Side-chain changes in a nanobody modelled against a copper-binding protein

The site on this plastocyanin/azurin family copper-binding protein from Aliamphritea posed a problem of mixed chemistry. Formed mostly by loops, it set acidic and polar groups beside aliphatic and aromatic ones, so a binder had to cover nonpolar surface without depriving polar atoms of partners. All structures and binding effects described here came from structure prediction, not laboratory testing.

Target sequence: MPGKTELSKQVVNNQLPDISRRNWLFRVMQLGGALALPVPLVSLAAQQYKVSIQSFAFVPAQLKVAPGDQITWFNEDIVPHTATAKDHSWDTGIIEPGQQVTVQIPAGAGAEYYCLYHPMMLGSIS

Starting nanobody: QVQLAESGGGLVQPGGSLRLSCSASGGFSGIYLMGWYRQAPGKQRELVASINTLVDDDTNYADSVKGRFTISRDNVEKRVYLEMNNLKPEDTAVYYCNARASGVSYWGQGTQVTVSS

Structure prediction before any mutation:
Amino acid sequence: MPGKTELSKQVVNNQLPDISRRNWLFRVMQLGGALALPVPLVSLAAQQYKVSIQSFAFVPAQLKVAPGDQITWFNEDIVPHTATAKDHSWDTGIIEPGQQVTVQIPAGAGAEYYCLYHPMMLGSIS
Amino acid sequence: QVQLAESGGGLVQPGGSLRLSCSASGGFSGIYLMGWYRQAPGKQRELVASINTLVDDDTNYADSVKGRFTISRDNVEKRVYLEMNNLKPEDTAVYYCNARASGVSYWGQGTQVTVSS
Repeated sequence: MPGKTELSKQVVNNQLPDISRRNWLFRVMQLGGALALPVPLVSLAAQQYKVSIQSFAFVPAQLKVAPGDQITWFNEDIVPHTATAKDHSWDTGIIEPGQQVTVQIPAGAGAEYYCLYHPMMLGSIS
Repeated sequence: QVQLAESGGGLVQPGGSLRLSCSASGGFSGIYLMGWYRQAPGKQRELVASINTLVDDDTNYADSVKGRFTISRDNVEKRVYLEMNNLKPEDTAVYYCNARASGVSYWGQGTQVTVSS
């Protein structure tokens, strides 16, 4: 069964991970050598990351992200979980079994997080 | 829809104590975190203390208040308290109660705490 639901998908991750979004400085520079058109520098789209919650663990437990990136937590356990920053600067809210929630990481966000139901479930972002 | 009301602020001398109270109406269910934030003039709002409402004995404190402040809750009265001891002038701020439900923060109107001789 697909483990995600449509209800939590306000994010545009339906396009699948697209690594070109992070480094697409490759503008179409050869559109016309006679025209020095500035190719618009497409702003780097926020990178999208996925963390699976399974067997009372965040997978991966450690993730490197930049401010403005998005992380989707997908709950593959049969009990509810949260991903909540230890300094409480961000959280997913309650993620029911089979549901997913996407959070855009704010600037200055706390690096360590945990599950409010299971405080020994630890994760980190950096 | 959660509504929060704070009380207990006031003027106190350094070294004094205050107890803040926050009542939640519109339902306590669905709330998974409650806490206190503060904002001094010209500064960003910062977390002071928070309490997990899903399990017992899970609290968090800003380093600047550890050992002096205690957050607690009373599920019978649907309230959250902040006991503030050994108050310092640096604790002067508007204190806001916060509750989180469904990824959304609800805020009270704030209560002023002033620590001055």

Numbering is sequential along each chain. Initially, the nanobody's CDR1 lay against the target's His88, Asp91, Gly93, Ile94 and Leu116, and CDR2 against His88, Tyr114, Leu116 and Tyr117. CDR3 reached Asp91, and the framework touched Lys86 and Asp87. Each step changed the nanobody and was compared with the reference, the best design up to that point.

In the first step, L33S with S50G rendered the binder far less potent in prediction. Leu33 in CDR1 had rested on the target's His88 and Leu116, while Ser50 in CDR2 had hydrogen-bonded to His88. The variant had no reliable pose. Shrinking both residues probably left His88 poorly supported, and the starting design remained the reference.

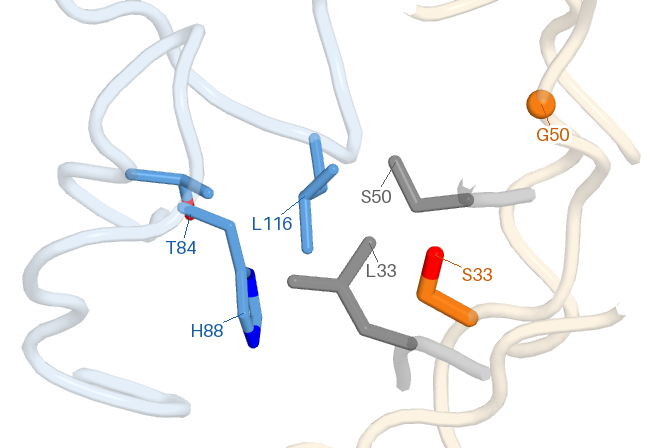
L33S and S50G near the target's Thr84, His88 and Leu116, with old side chains gray, new ones orange and target residues blue. Each close-up shows one of several predicted models, with close polar atoms joined by dashes; a bond that most other predictions lack is treated as absent in the text.

L54S gave a much worse predicted binder. Leu54 in CDR2 had lain against the target's Tyr117, and with serine the complex could not be modelled confidently. A small polar side chain was presumably a poor substitute for leucine against an aromatic ring.

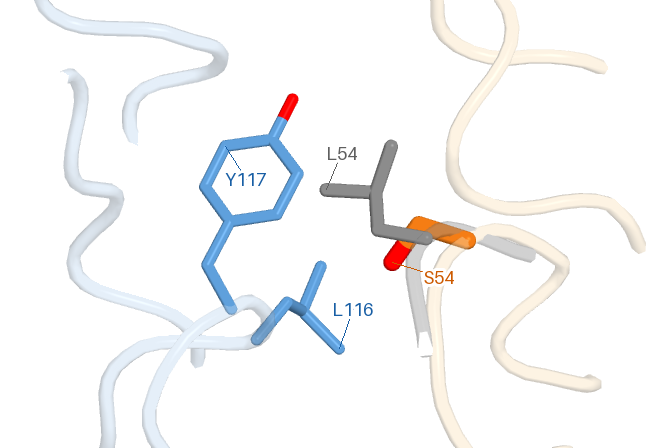
L54S beside the target's Leu116 and Tyr117.

V55I with R100L was computed to be favorable and became the reference. In CDR2, the larger Ile55 kept valine's contact with the target's Tyr117 and also reached Pro119. In CDR3, Leu100 gave up arginine's salt bridge to Asp91 and leaned on His88. The pose shifted: the binder's Tyr37 hydrogen-bonded to His88 and the Lys86 backbone and touched Asp87, while its Tyr32 left Gly93 and Ile94 and its Ser50 lost the bond to His88. Neither change could be credited alone.

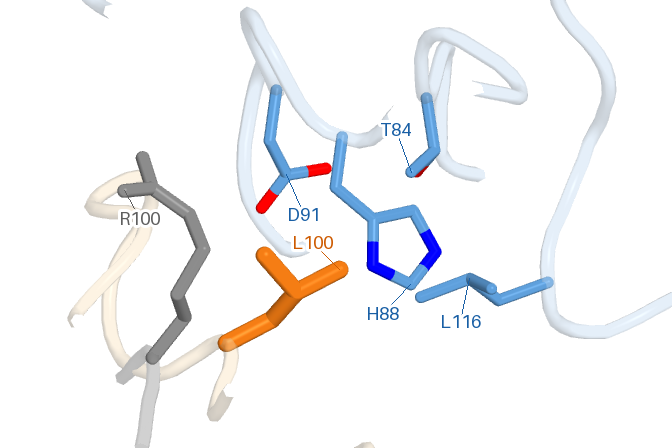
R100L among the target's Thr84, His88, Asp91 and Leu116.

Carrying G103L, the modelled complex appeared far less stable than the reference. Gly103 in CDR3 had only grazed the target's Asp91, Thr92 and Gly93. Leucine settled against Thr92, while the binder's Leu100 moved from His88 to Asp91. The added bulk may have disturbed the loop, leaving a nonpolar group beside a carboxylate.

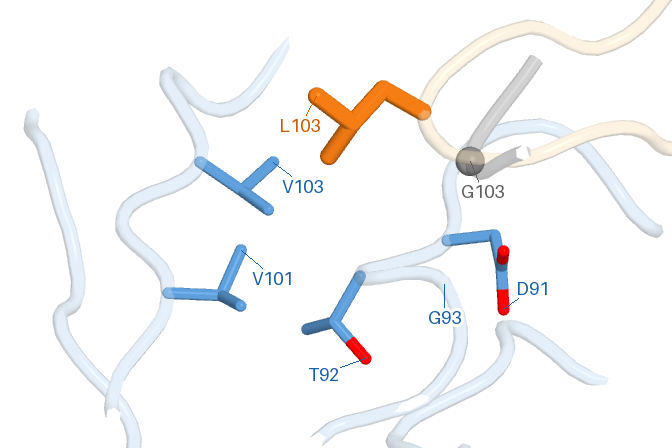
L54-independent position 103 is shown with G103L near the target's Asp91, Thr92 and Gly93.

What D56E produced was much weaker predicted binding. Neither acid at this CDR2 position touched the target consistently, yet the pose moved. The binder's Tyr37 lost its contacts, Tyr32 regained the target's Ile94, Ser50 bonded to His88 again, and Leu100 met Asp91. These contacts did not clearly explain so large a loss.

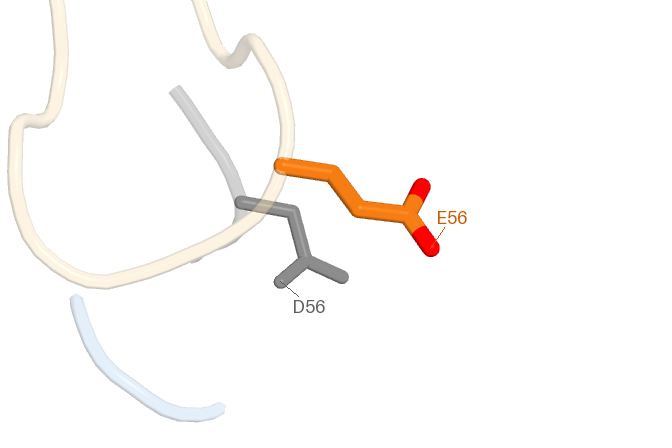
D56E, with the old binder laid onto the new pose and no target residue close enough to draw.

The binder bearing Y32L, L33F and G103S fell far short of the reference in prediction and had no dependable pose. Tyr32 in CDR1 had hydrogen-bonded to the target's Asp91 and touched Leu116, and leucine could not supply that bond. Phenylalanine may also have crowded His88 and Leu116, where Leu33 had fitted, while serine added a side chain near Asp91.

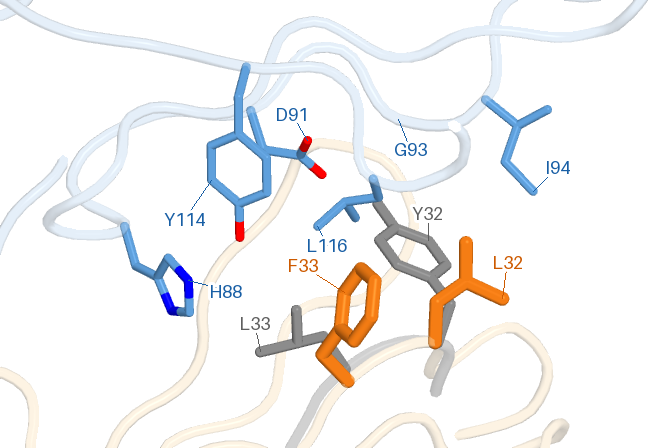
Y32L and L33F laid onto the earlier pose, near the target's His88, Asp91, Ile94 and Leu116.

N52D with L100W was predicted to render the binder far less potent, and its placement was uncertain. Asn52 in CDR2 had hydrogen-bonded to the backbone of the target's Leu116. Aspartate lacked the amide donor and added charge, while tryptophan may have been too large for leucine's place against His88. Either could have been responsible.

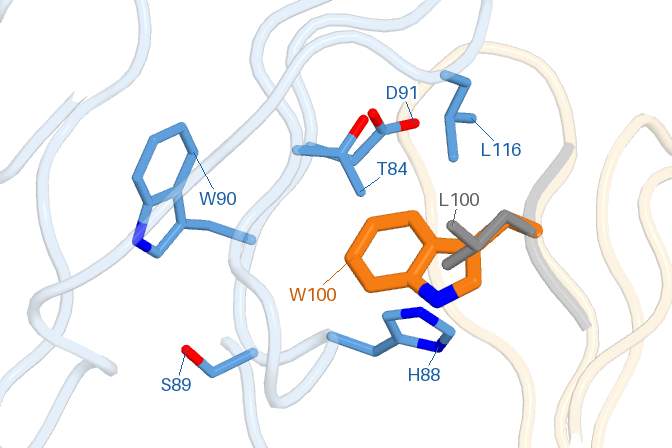
L100W laid onto the earlier pose, among the target's Thr84, His88, Trp90, Asp91 and Leu116.

Y32R, L33F and S105V together made a much worse binder in the model, without a trustworthy pose. Valine removed the hydroxyl of Ser105 in CDR3, which had bonded to the backbone of the target's His88. Arginine could in principle have paired with Asp91, but it replaced the ring that had covered Asp91 and Leu116. Position 33 was again enlarged.

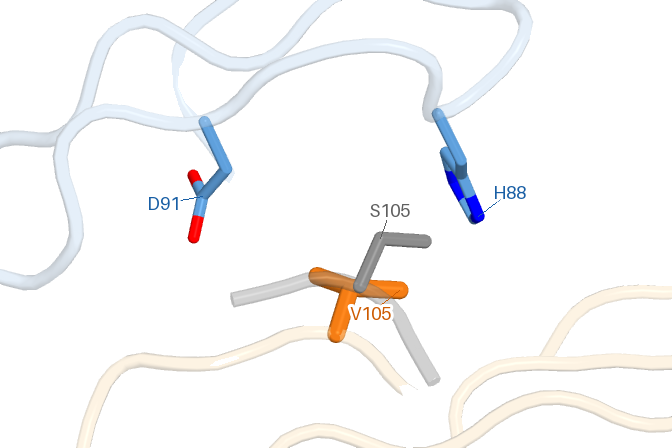
S105V laid onto the earlier pose, beside the target's His88 and Asp91.

The combination of S50Q, D56E and L100R had a favorable predicted effect and became the reference. Ser50 had made no lasting contact, whereas the longer Gln50 rested on the target's His88 and hydrogen-bonded to it. Arg100 left His88 and restored the salt bridge to Asp91. As the pose shifted, the binder's Tyr37 disengaged, Tyr32 recovered Gly93 and Ile94, and Asn52 lay against Leu116. Glu56, still without steady contact, was carried forward despite its earlier result. Giving both His88 and Asp91 polar partners plausibly accounted for the gain.

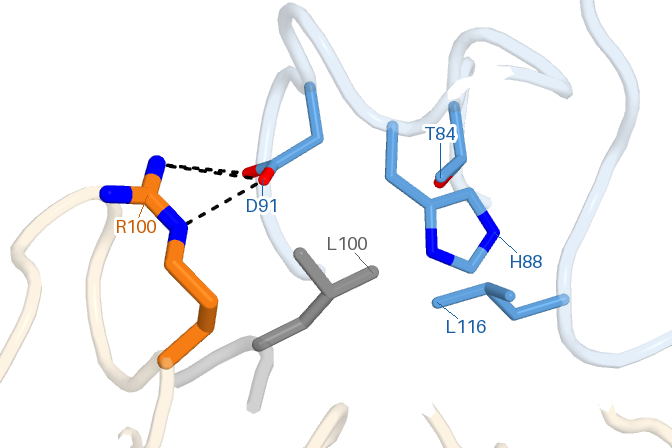
L100R among the target's Thr84, His88, Asp91 and Leu116.

With N52V and L54I, the predicted complex looked far less stable than the reference and had no well-defined pose. Valine could not reproduce the bond from the Asn52 side chain to the target's Leu116 backbone. Isoleucine kept position 54 nonpolar, but its branching near the main chain may have spoiled the fit that leucine had against Leu116 and Tyr117.

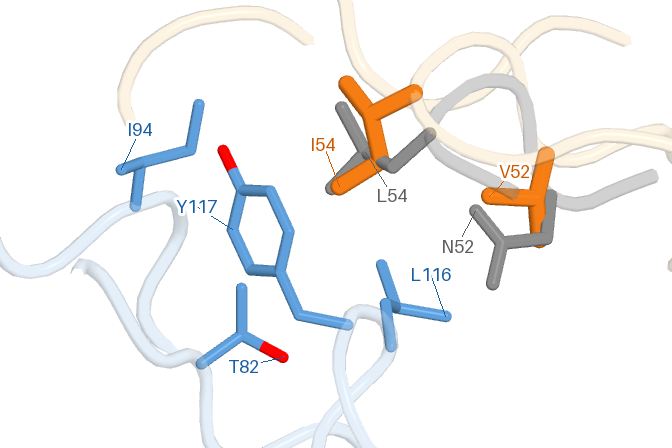
L54I and N52V near the target's Thr82, Ile94, Leu116 and Tyr117.

G30R produced tighter predicted binding and became the reference. Gly30 in CDR1 had made no persistent contact, whereas arginine lay against the target's Ile94. No salt bridge appeared, so the benefit probably came from the long side chain covering nonpolar surface, perhaps with its charged tip left in water.

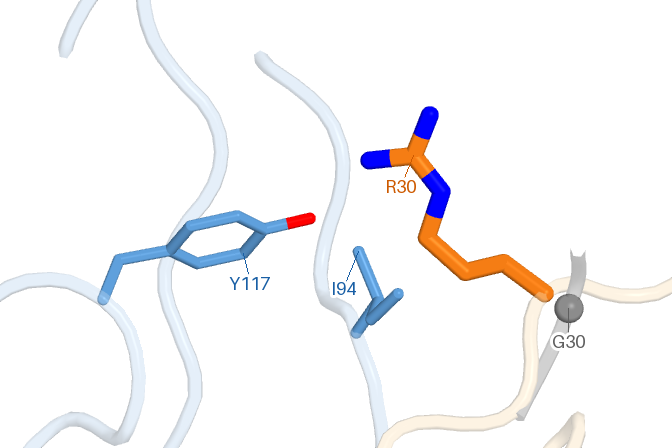
G30R beside the target's Ile94 and Tyr117.

The binder bearing L54P and R100G was predicted to underperform the reference by a wide margin and could not be placed reliably. Proline replaced the leucine covering the target's Leu116 and Tyr117 and may have distorted CDR2. Glycine removed the charge that had paired with Asp91.

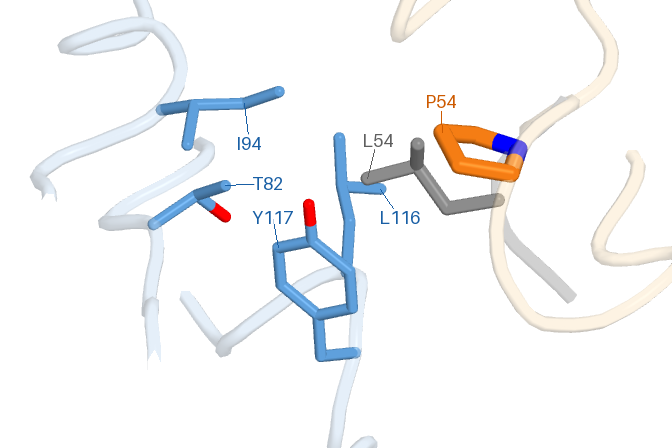
L54P laid onto the earlier pose, near the target's Thr82, Ile94, Leu116 and Tyr117.

N52I with L54I rendered the binder far less potent in the model, again with an uncertain pose. Isoleucine offered more nonpolar surface than valine at position 52, but still no side-chain hydrogen bond to the target's Leu116 backbone. Because both variants shared L54I, the two positions could not be separated.

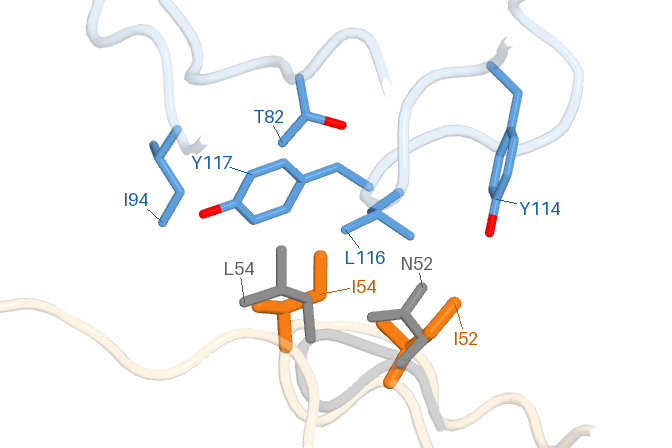
L54I and N52I near the target's Ile94, Tyr114, Leu116 and Tyr117.

L33H, Q50Y and L54F gave a far worse predicted binder with no credible pose. Rings replaced the binder's Leu33 and Gln50 around the target's His88, and its Leu54 against Leu116 and Tyr117. Together these rigid groups may have overfilled spaces that more flexible side chains had fitted.

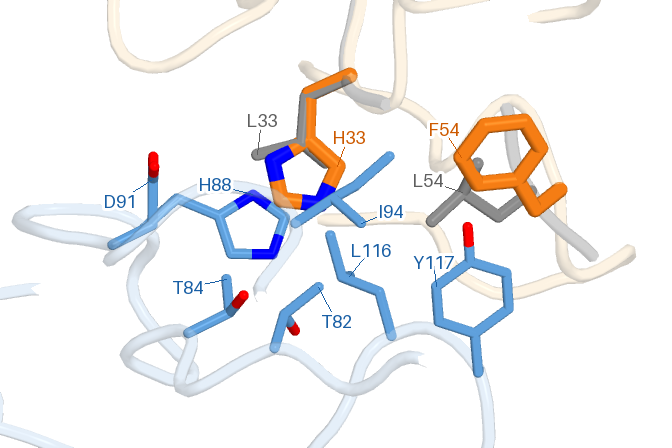
L33H and L54F laid onto the earlier pose, near the target's His88, Leu116 and Tyr117.

R30L with G103E was computed to be strongly unfavorable, and the pose was unresolved. Leucine was chemically suited to the target's Ile94 but may have lacked arginine's reach. Glutamate put a negative charge where glycine had skimmed Asp91 and Gly93, so repulsion from Asp91 was another possible cause.

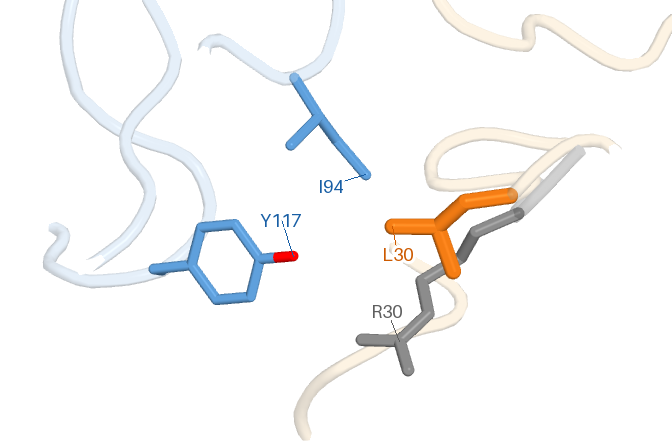
R30L laid onto the earlier pose, beside the target's Ile94 and Tyr117.

Carrying L54S and R100L, the complex appeared much less stable in prediction and lacked a reliable pose. Serine stripped away the leucine that had covered the target's Leu116 and Tyr117, and Leu100 could not pair with Asp91. L54S alone had been very costly earlier, whereas R100L had been part of a gain, making serine the likelier cause.

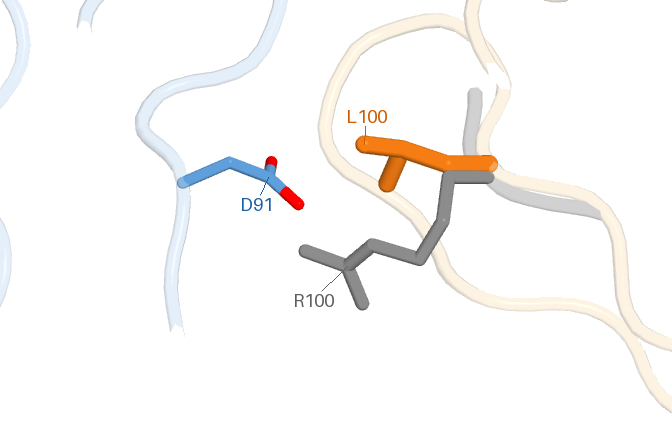
R100L laid onto the earlier pose, beside the target's Asp91.

The best design overall differed from the start by G30R, S50Q, V55I and D56E. Its interface was modelled with confidence, and it was predicted to bind far better than the starting nanobody.

Final nanobody: QVQLAESGGGLVQPGGSLRLSCSASGGFSRIYLMGWYRQAPGKQRELVAQINTLIEDDTNYADSVKGRFTISRDNVEKRVYLEMNNLKPEDTAVYYCNARASGVSYWGQGTQVTVSS

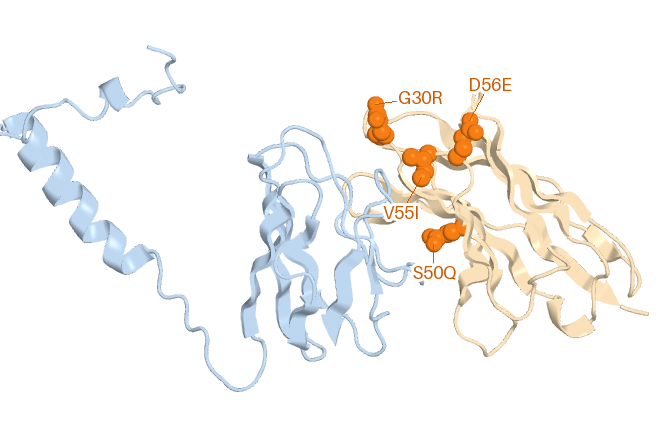
The whole final complex, with the target pale blue, the binder pale orange and side chains that differ from the start as orange spheres.

The predictions favored polar partners for the target's polar groups: the binder's Tyr32 and Arg100 at Asp91, Gln50 at His88, Asn52 at the Leu116 backbone, and Asp58, which hydrogen-bonded to Tyr114 but was never varied. They also favored aliphatic cover, with Leu33 on His88 and Leu116, Leu54 on Leu116 and Tyr117, Ile55 on Tyr117 and Pro119, and the long Arg30 on Ile94. Position 103 did best as glycine, and the effect of Glu56 appeared to depend on context. The changes to avoid were serine at 54, leucine at 103 and, on the weaker evidence of combined changes, other replacements of Tyr32, Leu33, Asn52 or Leu54 and added negative charge beside the target's Asp91.